Student: The target is the DUF3261 domain-containing protein from a Pseudobdellovibrionaceae bacterium.

Target sequence: MSYKKYSLWNAVFIALFSVVGCQTAPKAVDSSANELQWESRLRIKDLEKNKTQSVSADVVARKAAGEVRIEMSALAIPLASYVMARDGFSCALYRQKVFYEGPLKDDALQPLIRIPLSPVVFRQILFDQPITGGDWICKQGGEGLVESCTSRRRQMQVNWERQPQNRTVRVTHPGFEIHWVFNHPSTEVQFKENTFKLEAPRGFKVIRL

Starting minibinder: SAERARQNRELDAMFPKSLRRYAEYQQDPSGDPEETLAQYKRALAWFMKRAKELGNPDVLRQAQQKMREAN

Modelled complex:
């Protein structure tokens, strides 16, 4: 009397279980949505000093207009407000009481984040798009989702890690590492006429770049 | 004044959010515990100073208690 049927049933069960184990792939940002809001957290490691800093960044965007507003805080205490639009950028630094403004050039994000990310690259990361231009080379997965992008000239690699409830974007460079976690964006946003405008608060030193 | 009352409502909302953010940072396995604690103590000091400026005894008391627990 032989119970080899158990081995055959186990093999069939394992194969069927493996097929059923294919789970839903993470989804890209909805390409049809124009008005979006993220909650995010940045962890920035300075590799020279071996220091890590964490901040929260609430981001709202109007995709077609290329407009982005970032509210950066540490443990709910406001650190900075940043707006980028076609006519330039504005940045308020609340601890320093300094207000920067200037054209939307490649270095326009430096008052907010001392890292070499251009506004174009930043928006591509934000909208879950492959990074284009220059010597950027990207790899996309089977669902058309960007997996990684590399620039040899900028010494940067950007990697996407996606999960059902968030996505993580990891930027590596010889001098720093960024771990940027985004929740799924909300499309239930109500923008005011001044959402993508930023005026210098009273008493701030204005620096025009 | 109405402006002070508004600022106190903002402070009342900020403080519990700050505590939740600190707890989230503590749960991050790739975080830096010493830097996270230092950031928290700076935030608590900020809340104590702001609570004194606005006359907010509840936030002041809670931030002082949290600072004692953190030390």
């Amino acid at each position: 009397m032989s119970y080899k049927k158990y081995s055959l049933w186990n093999a069939v069960f394992i194969a069927l279980f493996s097929v059923v184990g294919c789970q839903t792939a993470p989804k890209a940002v909805d390409s049809s949505a124009n008005e979006l809001q993220w909650e995010s957290r940045l962890r920035i490691k300075d590799l020279e000093k071996n220091k890590t800093q964490s901040v929260s960044a609430d981001v709202v965007a109007r995709k077609a207009a290329g407009e982005v507003r970032i509210e950066m805080s540490a443990l709910a205490i406001p650190l900075a407000s940043y707006v980028m639009a076609r006519d330039g950028f504005s940045c308020a630094l609340y601890r320093q009481k300094v207000f920067y403004e200037g054209p939307l050039k490649d270095d326009a994000l430096q008052p907010l984040i001392r890292i070499p990310l251009s506004p174009v690259v930043f928006r591509q990361i934000l909208f879950d798009q492959p990074i284009t231009g220059g010597d950027w080379i990207c790899k996309q997965g089977g669902e058309g989702l960007v997996e990684s992008c590399t620039s040899r000239r900028r010494q940067m690699q950007v990697n996407w890690e996606r999960q059902p409830q968030n996505r993580t974007v990891r930027v590596t460079h010889p001098g720093f590492e960024i771990h940027w976690v985004f929740n799924h964006p909300s499309t239930e946003v109500q923008f005011k006429e001044n959402t993508f405008k930023l005026e210098a608060p009273r008493g701030f030193k204005v620096i025009r770049l | 004044s109405a402006e002070r009352a508004r600022q106190n409502r903002e402070l009342d909302a900020m403080f519990p959010k700050s505590l939740r953010r600190y707890a989230e940072y503590q749960q991050d396995p790739s975080g830096d515990p010493e830097e996270t604690l230092a950031q928290y103590k700076r935030a608590l000091a900020w809340f104590m100073k702001r609570a004194k400026e606005l006359g907010n005894p509840d936030v002041l008391r809670q931030a002082q208690q949290k600072m004692r627990e953190a030390n």

Tutor: Every structure and binding effect here is computed, and none is measured.

Student: I can only afford variants that improve binding. Does the binder's glutamine 39 to histidine, with alanine 43 to lysine, qualify?

Tutor: It doesn't; predicted binding falls sharply. In the starting design, these second-helix residues rest against the target's Leu75, and Gln39 hydrogen-bonds to the target's Ser54 backbone. The variant has no reliable pose. A long, charged lysine may fit poorly beside leucine, but either edit could be responsible. The start remains the current lead.

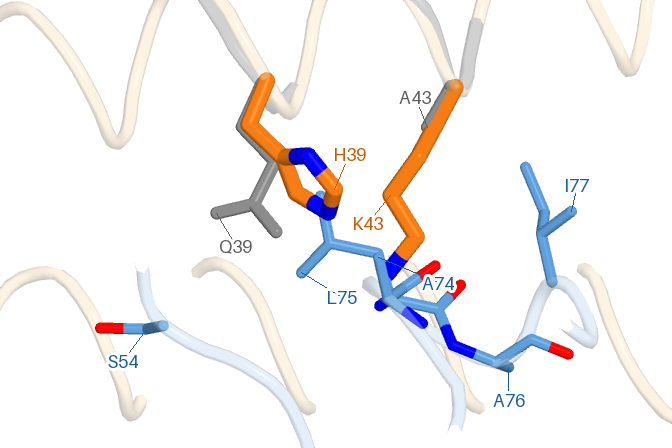
Glutamine 39 to histidine and alanine 43 to lysine, overlaid on the earlier pose near target Ser54 and Leu75, with old side chains gray, new ones orange and target residues blue. In every panel, a dashed line is a polar contact in that particular model; some don't hold up in repeat predictions, and the text doesn't count them.

Student: Does threonine 36 to aspartate leave binding unchanged?

Tutor: No, predicted binding goes up. Thr36, in the second helix, has no lasting target contact, whereas Asp36 forms a salt bridge with the target's Arg43. That charge pairing seems to outweigh losing the binder's Tyr25 hydrogen bond to target Ser56. This becomes the current lead.

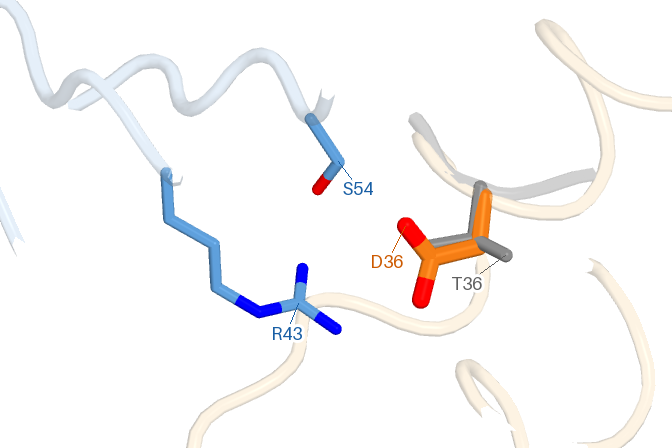
Threonine 36 to aspartate, with target Arg43 and Ser54.

Student: Is it true that phenylalanine 47 to glutamate would leave binding unaffected?

Tutor: No, modelled binding would plunge. The second helix's Phe47 lies against the target's Ile77, and with glutamate no dependable pose emerges. A carboxylate is probably a poor partner for that hydrocarbon side chain. We keep the current lead.

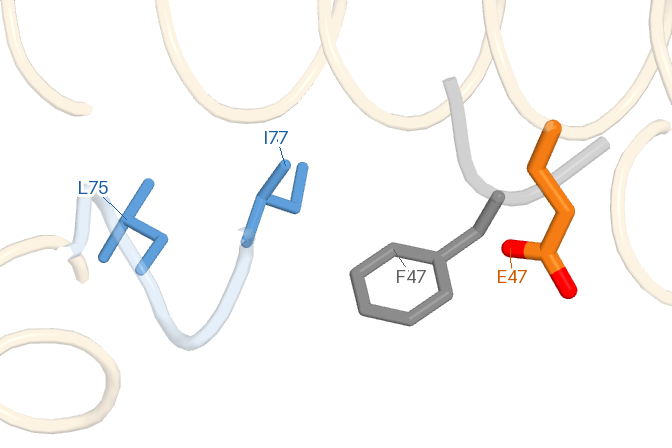
Phenylalanine 47 to glutamate, overlaid on the earlier pose beside target Leu75 and Ile77.

Student: If I only pay for gains, does tyrosine 25 to arginine, with tyrosine 40 to methionine, qualify?

Tutor: It doesn't; computed binding drops steeply. Tyr25, in the first helix, covers the target's Ser54 and Leu75, and Tyr40 meets that leucine from the second. The variant's placement is uncertain. Removing these rings may dismantle the leucine's surroundings, though the edits can't be separated. The current lead stays.

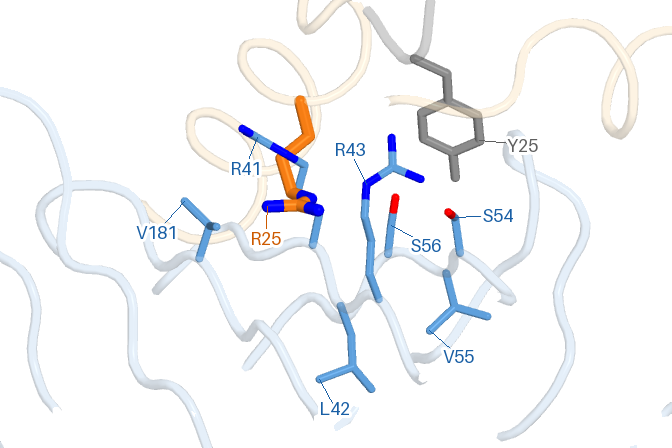
Tyrosine 25 to arginine, overlaid on the earlier pose near target Arg41, Arg43 and Ser54.

Student: Does tyrosine 25 to arginine, with glutamine 39 to tryptophan, leave binding unchanged?

Tutor: No, predicted binding is far weaker. Arg25 keeps the tyrosine's partners and hydrogen-bonds to the target's Ser54 backbone. Trp39 gives up glutamine's contacts with target Ser54 and Leu75 for Ala74. Its bulk, or the added positive charge near the target's arginines, could be the cost. Neither edit is kept.

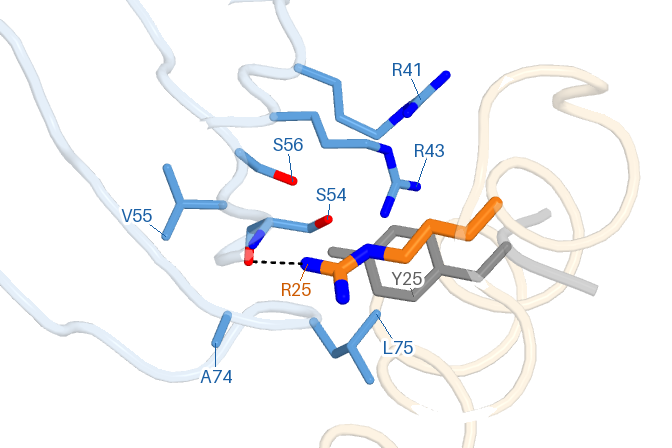
Tyrosine 25 to arginine, with target Arg41, Arg43, Ser54 and Leu75.

Student: Would binding be unaffected by aspartate 36 to histidine plus glutamine 39 to arginine?

Tutor: No, it is expected to drop a long way. His36 loses the salt bridge to the target's Arg43. Arg39 loses glutamine's hydrogen bond and only grazes target Thr52, Gln53, Ser54 and Leu75, while the binder's Tyr40 leaves that leucine. Both edits may contribute, and both are discarded.

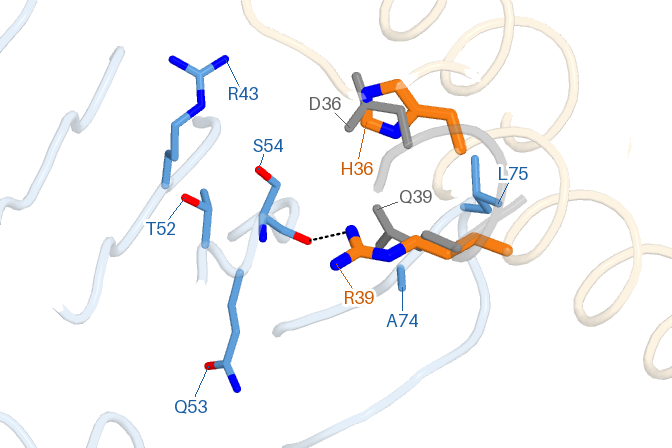
Glutamine 39 to arginine and aspartate 36 to histidine, with target Arg43, Ser54 and Leu75.

Student: Does aspartate 28 to tryptophan, with glutamate 35 to tyrosine, earn a place in a budget for improvements?

Tutor: It doesn't; predicted binding goes down. Trp28, in the loop after the first helix, trades a salt bridge with the target's Arg43 for contact with its Arg41 and Val181. Tyr35 extends the second helix's contact from target Thr52 to Gln53 and Ser54, and hydrogen bonds appear elsewhere. Removing acids near target arginines may outweigh those gains. The current lead holds.

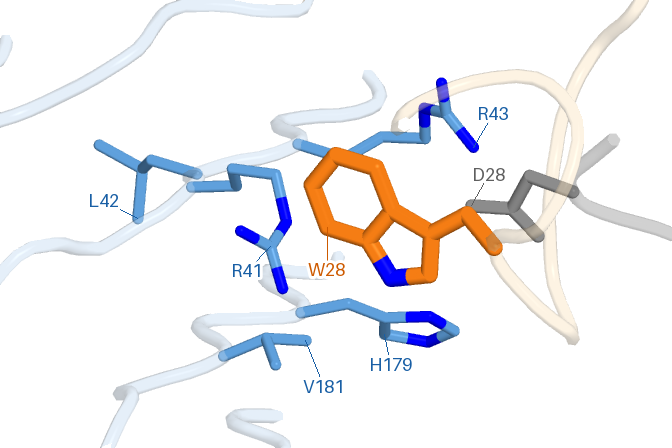
Aspartate 28 to tryptophan, with target Arg41, Arg43 and Val181.

Student: Does alanine 43 to glycine leave binding unchanged?

Tutor: Yes, about unchanged in the prediction. Alanine's contact with the target's Leu75 disappears, and glycine just brushes target Ile77. The binder's Ser18 also lets go of the leucine, but its Arg20 pairs with target Glu39, and its Arg21 hydrogen-bonds to target Ser73 and the Leu75 backbone, perhaps compensating. We keep alanine.

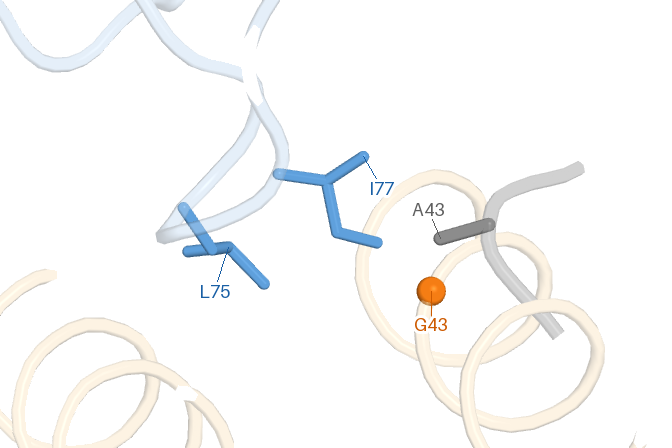
Alanine 43 to glycine, with target Leu75 and Ile77.

Student: Is it true that aspartate 28 to glutamate would leave binding unaffected?

Tutor: Yes, essentially, as modelled. The longer acid retains the salt bridge to the target's Arg43 and also reaches its Arg41, without clear benefit. Either length seems to serve, so aspartate stays.

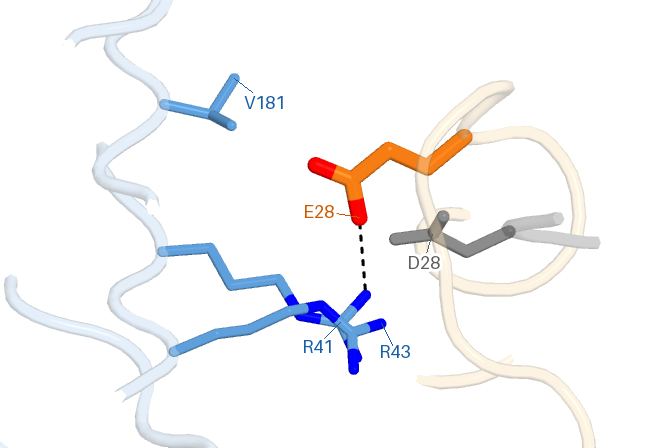
Aspartate 28 to glutamate, with target Arg41 and Arg43.

Student: I'm only funding gains. Does phenylalanine 47 to tryptophan qualify?

Tutor: It doesn't; predicted binding is flat. The larger ring keeps the target's Ile77 and adds its Ala76, while the binder's Met14 meets target Pro78. There seems to be room, but little reward for filling it. The current lead stands.

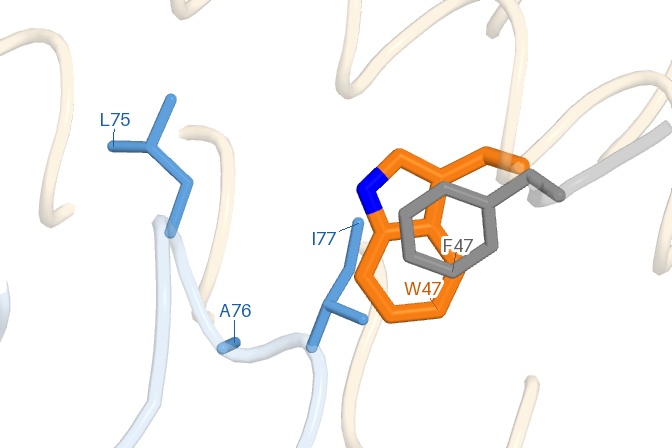
Phenylalanine 47 to tryptophan, with target Ala76 and Ile77.

Student: Does glutamate 35 to leucine leave binding unchanged?

Tutor: Yes, computed binding is much the same. Either side chain rests on the target's Thr52, suggesting this charge is dispensable. The binder's Asp28 also loses its salt bridge to target Arg43 without evident cost. The edit isn't carried forward.

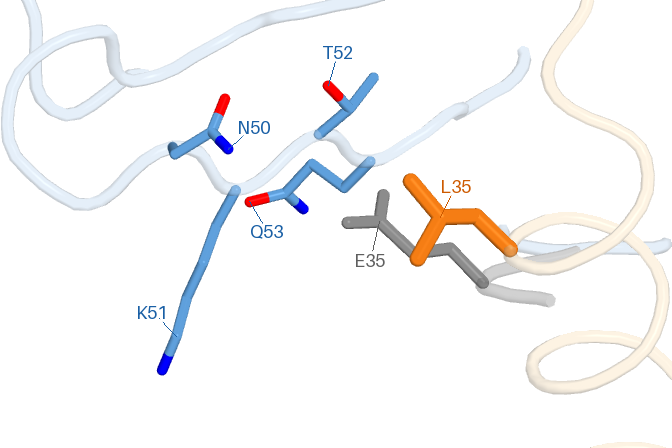
Glutamate 35 to leucine, with target Lys51 and Thr52.

Student: Would serine 30 to phenylalanine, with phenylalanine 47 to tyrosine, leave binding unaffected?

Tutor: No, predicted binding would rise. In the binder's loop, Ser30 hardly reaches the target's Arg43, whereas Phe30 lies against it and target His179; aromatic rings often suit such flat side-chain groups. Tyr47 keeps target Ile77 and adds a hydrogen bond to the target's Leu75 backbone, which the binder's Ser18 stops making. The binder's Met14 also gains target Ala76, and its Tyr25 backbone bonds to target Arg43. Neither edit can take sole credit, and both enter the current lead.

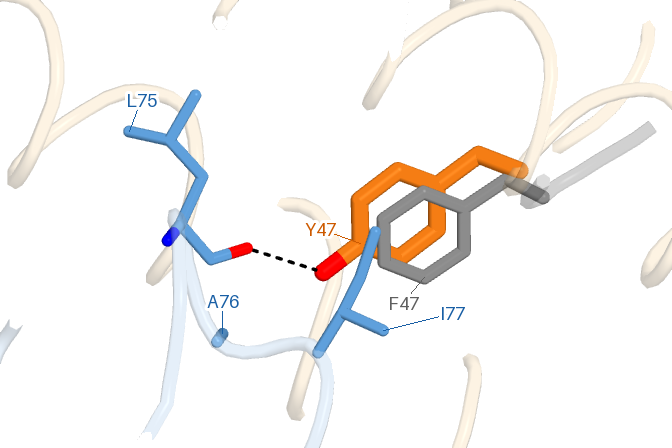
Phenylalanine 47 to tyrosine, with target Leu75, Ala76 and Ile77.

Student: Is it true that serine 18 to glycine clears my bar of improving binding?

Tutor: It doesn't; modelled binding stays level. The first helix's Ser18 sits against the target's Leu75, while glycine only skims that residue and Ala76. The serine apparently contributes little here, but it stays.

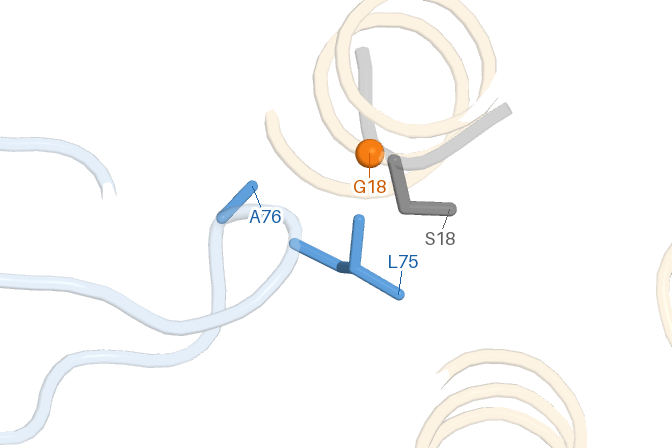
Serine 18 to glycine, with target Leu75 and Ala76.

Student: Does serine 18 to glycine, with glutamine 39 to leucine, leave binding unchanged?

Tutor: Yes, roughly, by prediction. Gly18 again makes only faint contact. Leu39 loses the hydrogen bond to the target's Ser54 but stays against its Leu75, a natural nonpolar match. Elsewhere, the binder's Tyr22 joins that leucine and its Arg21 pairs with target Asp58, while its Glu24 comes near the like-charged target Glu39. These shifts may cancel. The current lead stays.

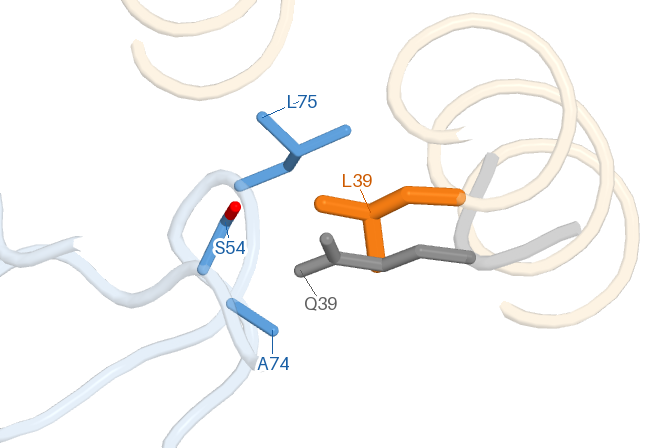
Glutamine 39 to leucine, with target Ser54 and Leu75.

Student: Is it true that alanine 23 to glutamate, with proline 57 to alanine, would leave binding unaffected?

Tutor: No, computed binding would fall heavily. These positions, in the first and third helices, have no steady target contact before or after, so direct contacts don't explain it. The binder's Met14, Lys17 and Tyr47 lose links to target Ala76, Asp58 and the Leu75 backbone respectively, though its Ser18 regains that backbone. The fold may shift subtly. Neither edit is kept.

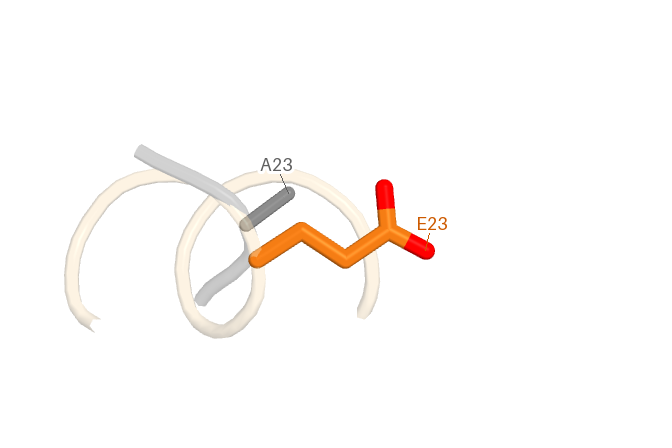
Alanine 23 to glutamate, with no target residue close enough to draw.

Student: Does aspartate 12 to asparagine, with glutamine 39 to leucine, qualify as an improvement worth paying for?

Tutor: It doesn't; predicted binding hardly moves. Position 12, in the first helix, has no lasting target contact either way. Leu39 again keeps the target's Leu75 without the Ser54 bond. The binder's Met14, Lys17 and Ala43 lose contacts while its Ser18, Arg20 and Arg21 gain some. Glutamine's hydrogen bond looks replaceable, but the current lead holds.

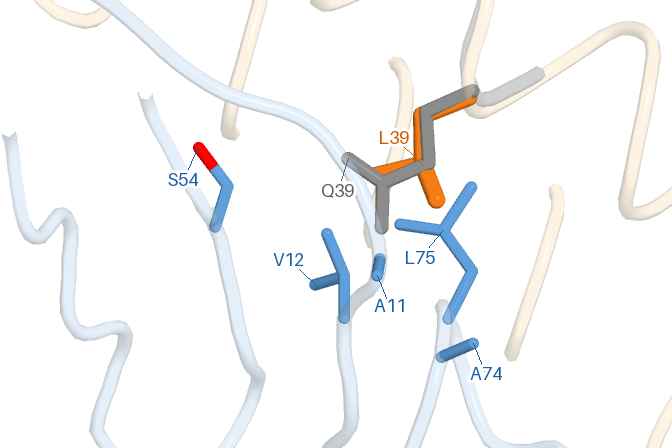
Glutamine 39 to leucine, with the old binder overlaid on the new pose near target Ser54 and Leu75.

Student: Does tyrosine 25 to histidine, with glutamine 39 to asparagine, leave binding unchanged?

Tutor: No, modelled binding drops sharply. His25 rests on the target's Arg41, abandoning tyrosine's contacts with its Arg43, Ser54 and Leu75. The shorter Asn39 loses the Ser54 bond and scarcely reaches the leucine. Together they probably leave it poorly covered, despite some new contacts elsewhere. We keep the current lead.

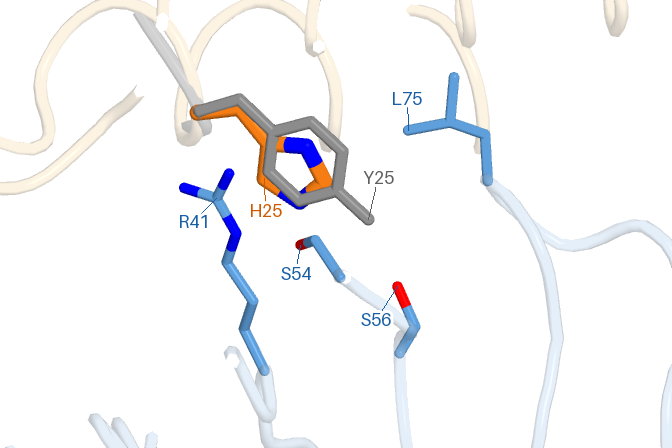
Tyrosine 25 to histidine, with the old binder overlaid on the new pose near target Arg41, Ser54 and Leu75.

Student: Would methionine 14 to arginine leave binding unaffected?

Tutor: No, a large drop is predicted. This first-helix arginine keeps methionine's contact with the target's Ala76, hydrogen-bonds to its backbone and reaches target Pro78. Amid other shifts, the binder's Tyr25 and Tyr47 lose their hydrogen bonds to target Arg43 and Leu75. A charge beside this nonpolar stretch may unsettle the fit. Methionine stays.

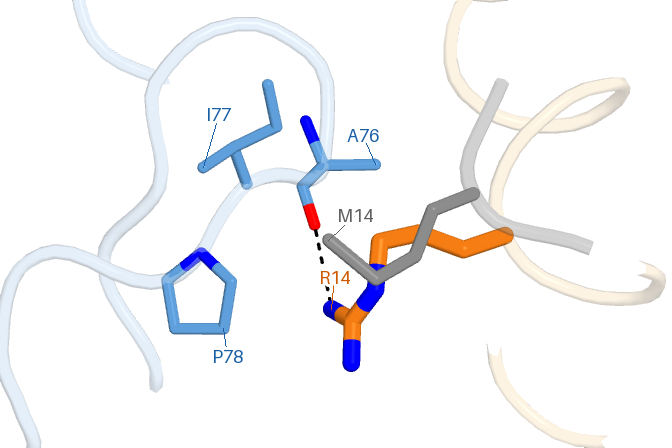
Methionine 14 to arginine, with target Ala76, Ile77 and Pro78.

Student: Which design comes out best overall?

Tutor: The current lead, carrying threonine 36 to aspartate, serine 30 to phenylalanine and phenylalanine 47 to tyrosine. It is predicted to bind far better than the start, with a confidently modelled interface.

Final sequence: SAERARQNRELDAMFPKSLRRYAEYQQDPFGDPEEDLAQYKRALAWYMKRAKELGNPDVLRQAQQKMREAN

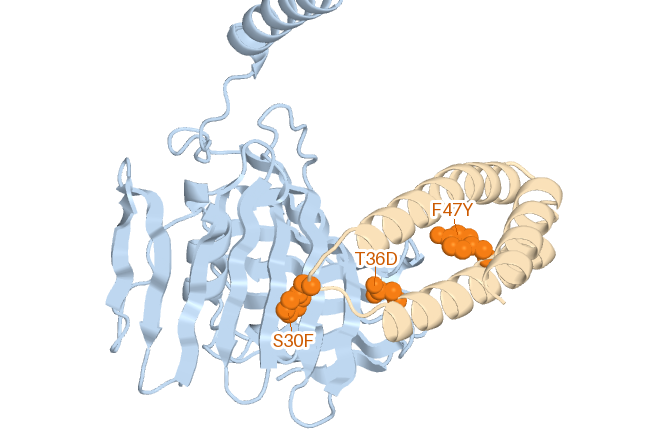
The final complex, with the target pale blue, the binder pale orange and side chains that differ from the start as orange spheres.

Student: What does this target want from a binder?

Tutor: The predictions favor mostly nonpolar cover for the target's Leu75, Ala76 and Ile77. The binder supplies Met14, Tyr25, Tyr40, a small residue at 43, Trp46 and an aromatic ring at 47, where tyrosine can also bond to the target backbone. Binder position 39 takes glutamine or leucine.

Around the target's Arg41 and Arg43, they favor acids: aspartate at binder position 36 and either acid at 28. Phe30, against target Arg43 and His179, is favored in combination with Tyr47. Binder positions 18 and 35 look tolerant.

They argue against glutamate at 47 and arginine at 14. With less certainty, since the edits come in pairs, they disfavor replacing Tyr25, putting lysine at 43, putting histidine, tryptophan, arginine or asparagine at 39, and changing Ala23 and Pro57, even though those two lie outside the interface.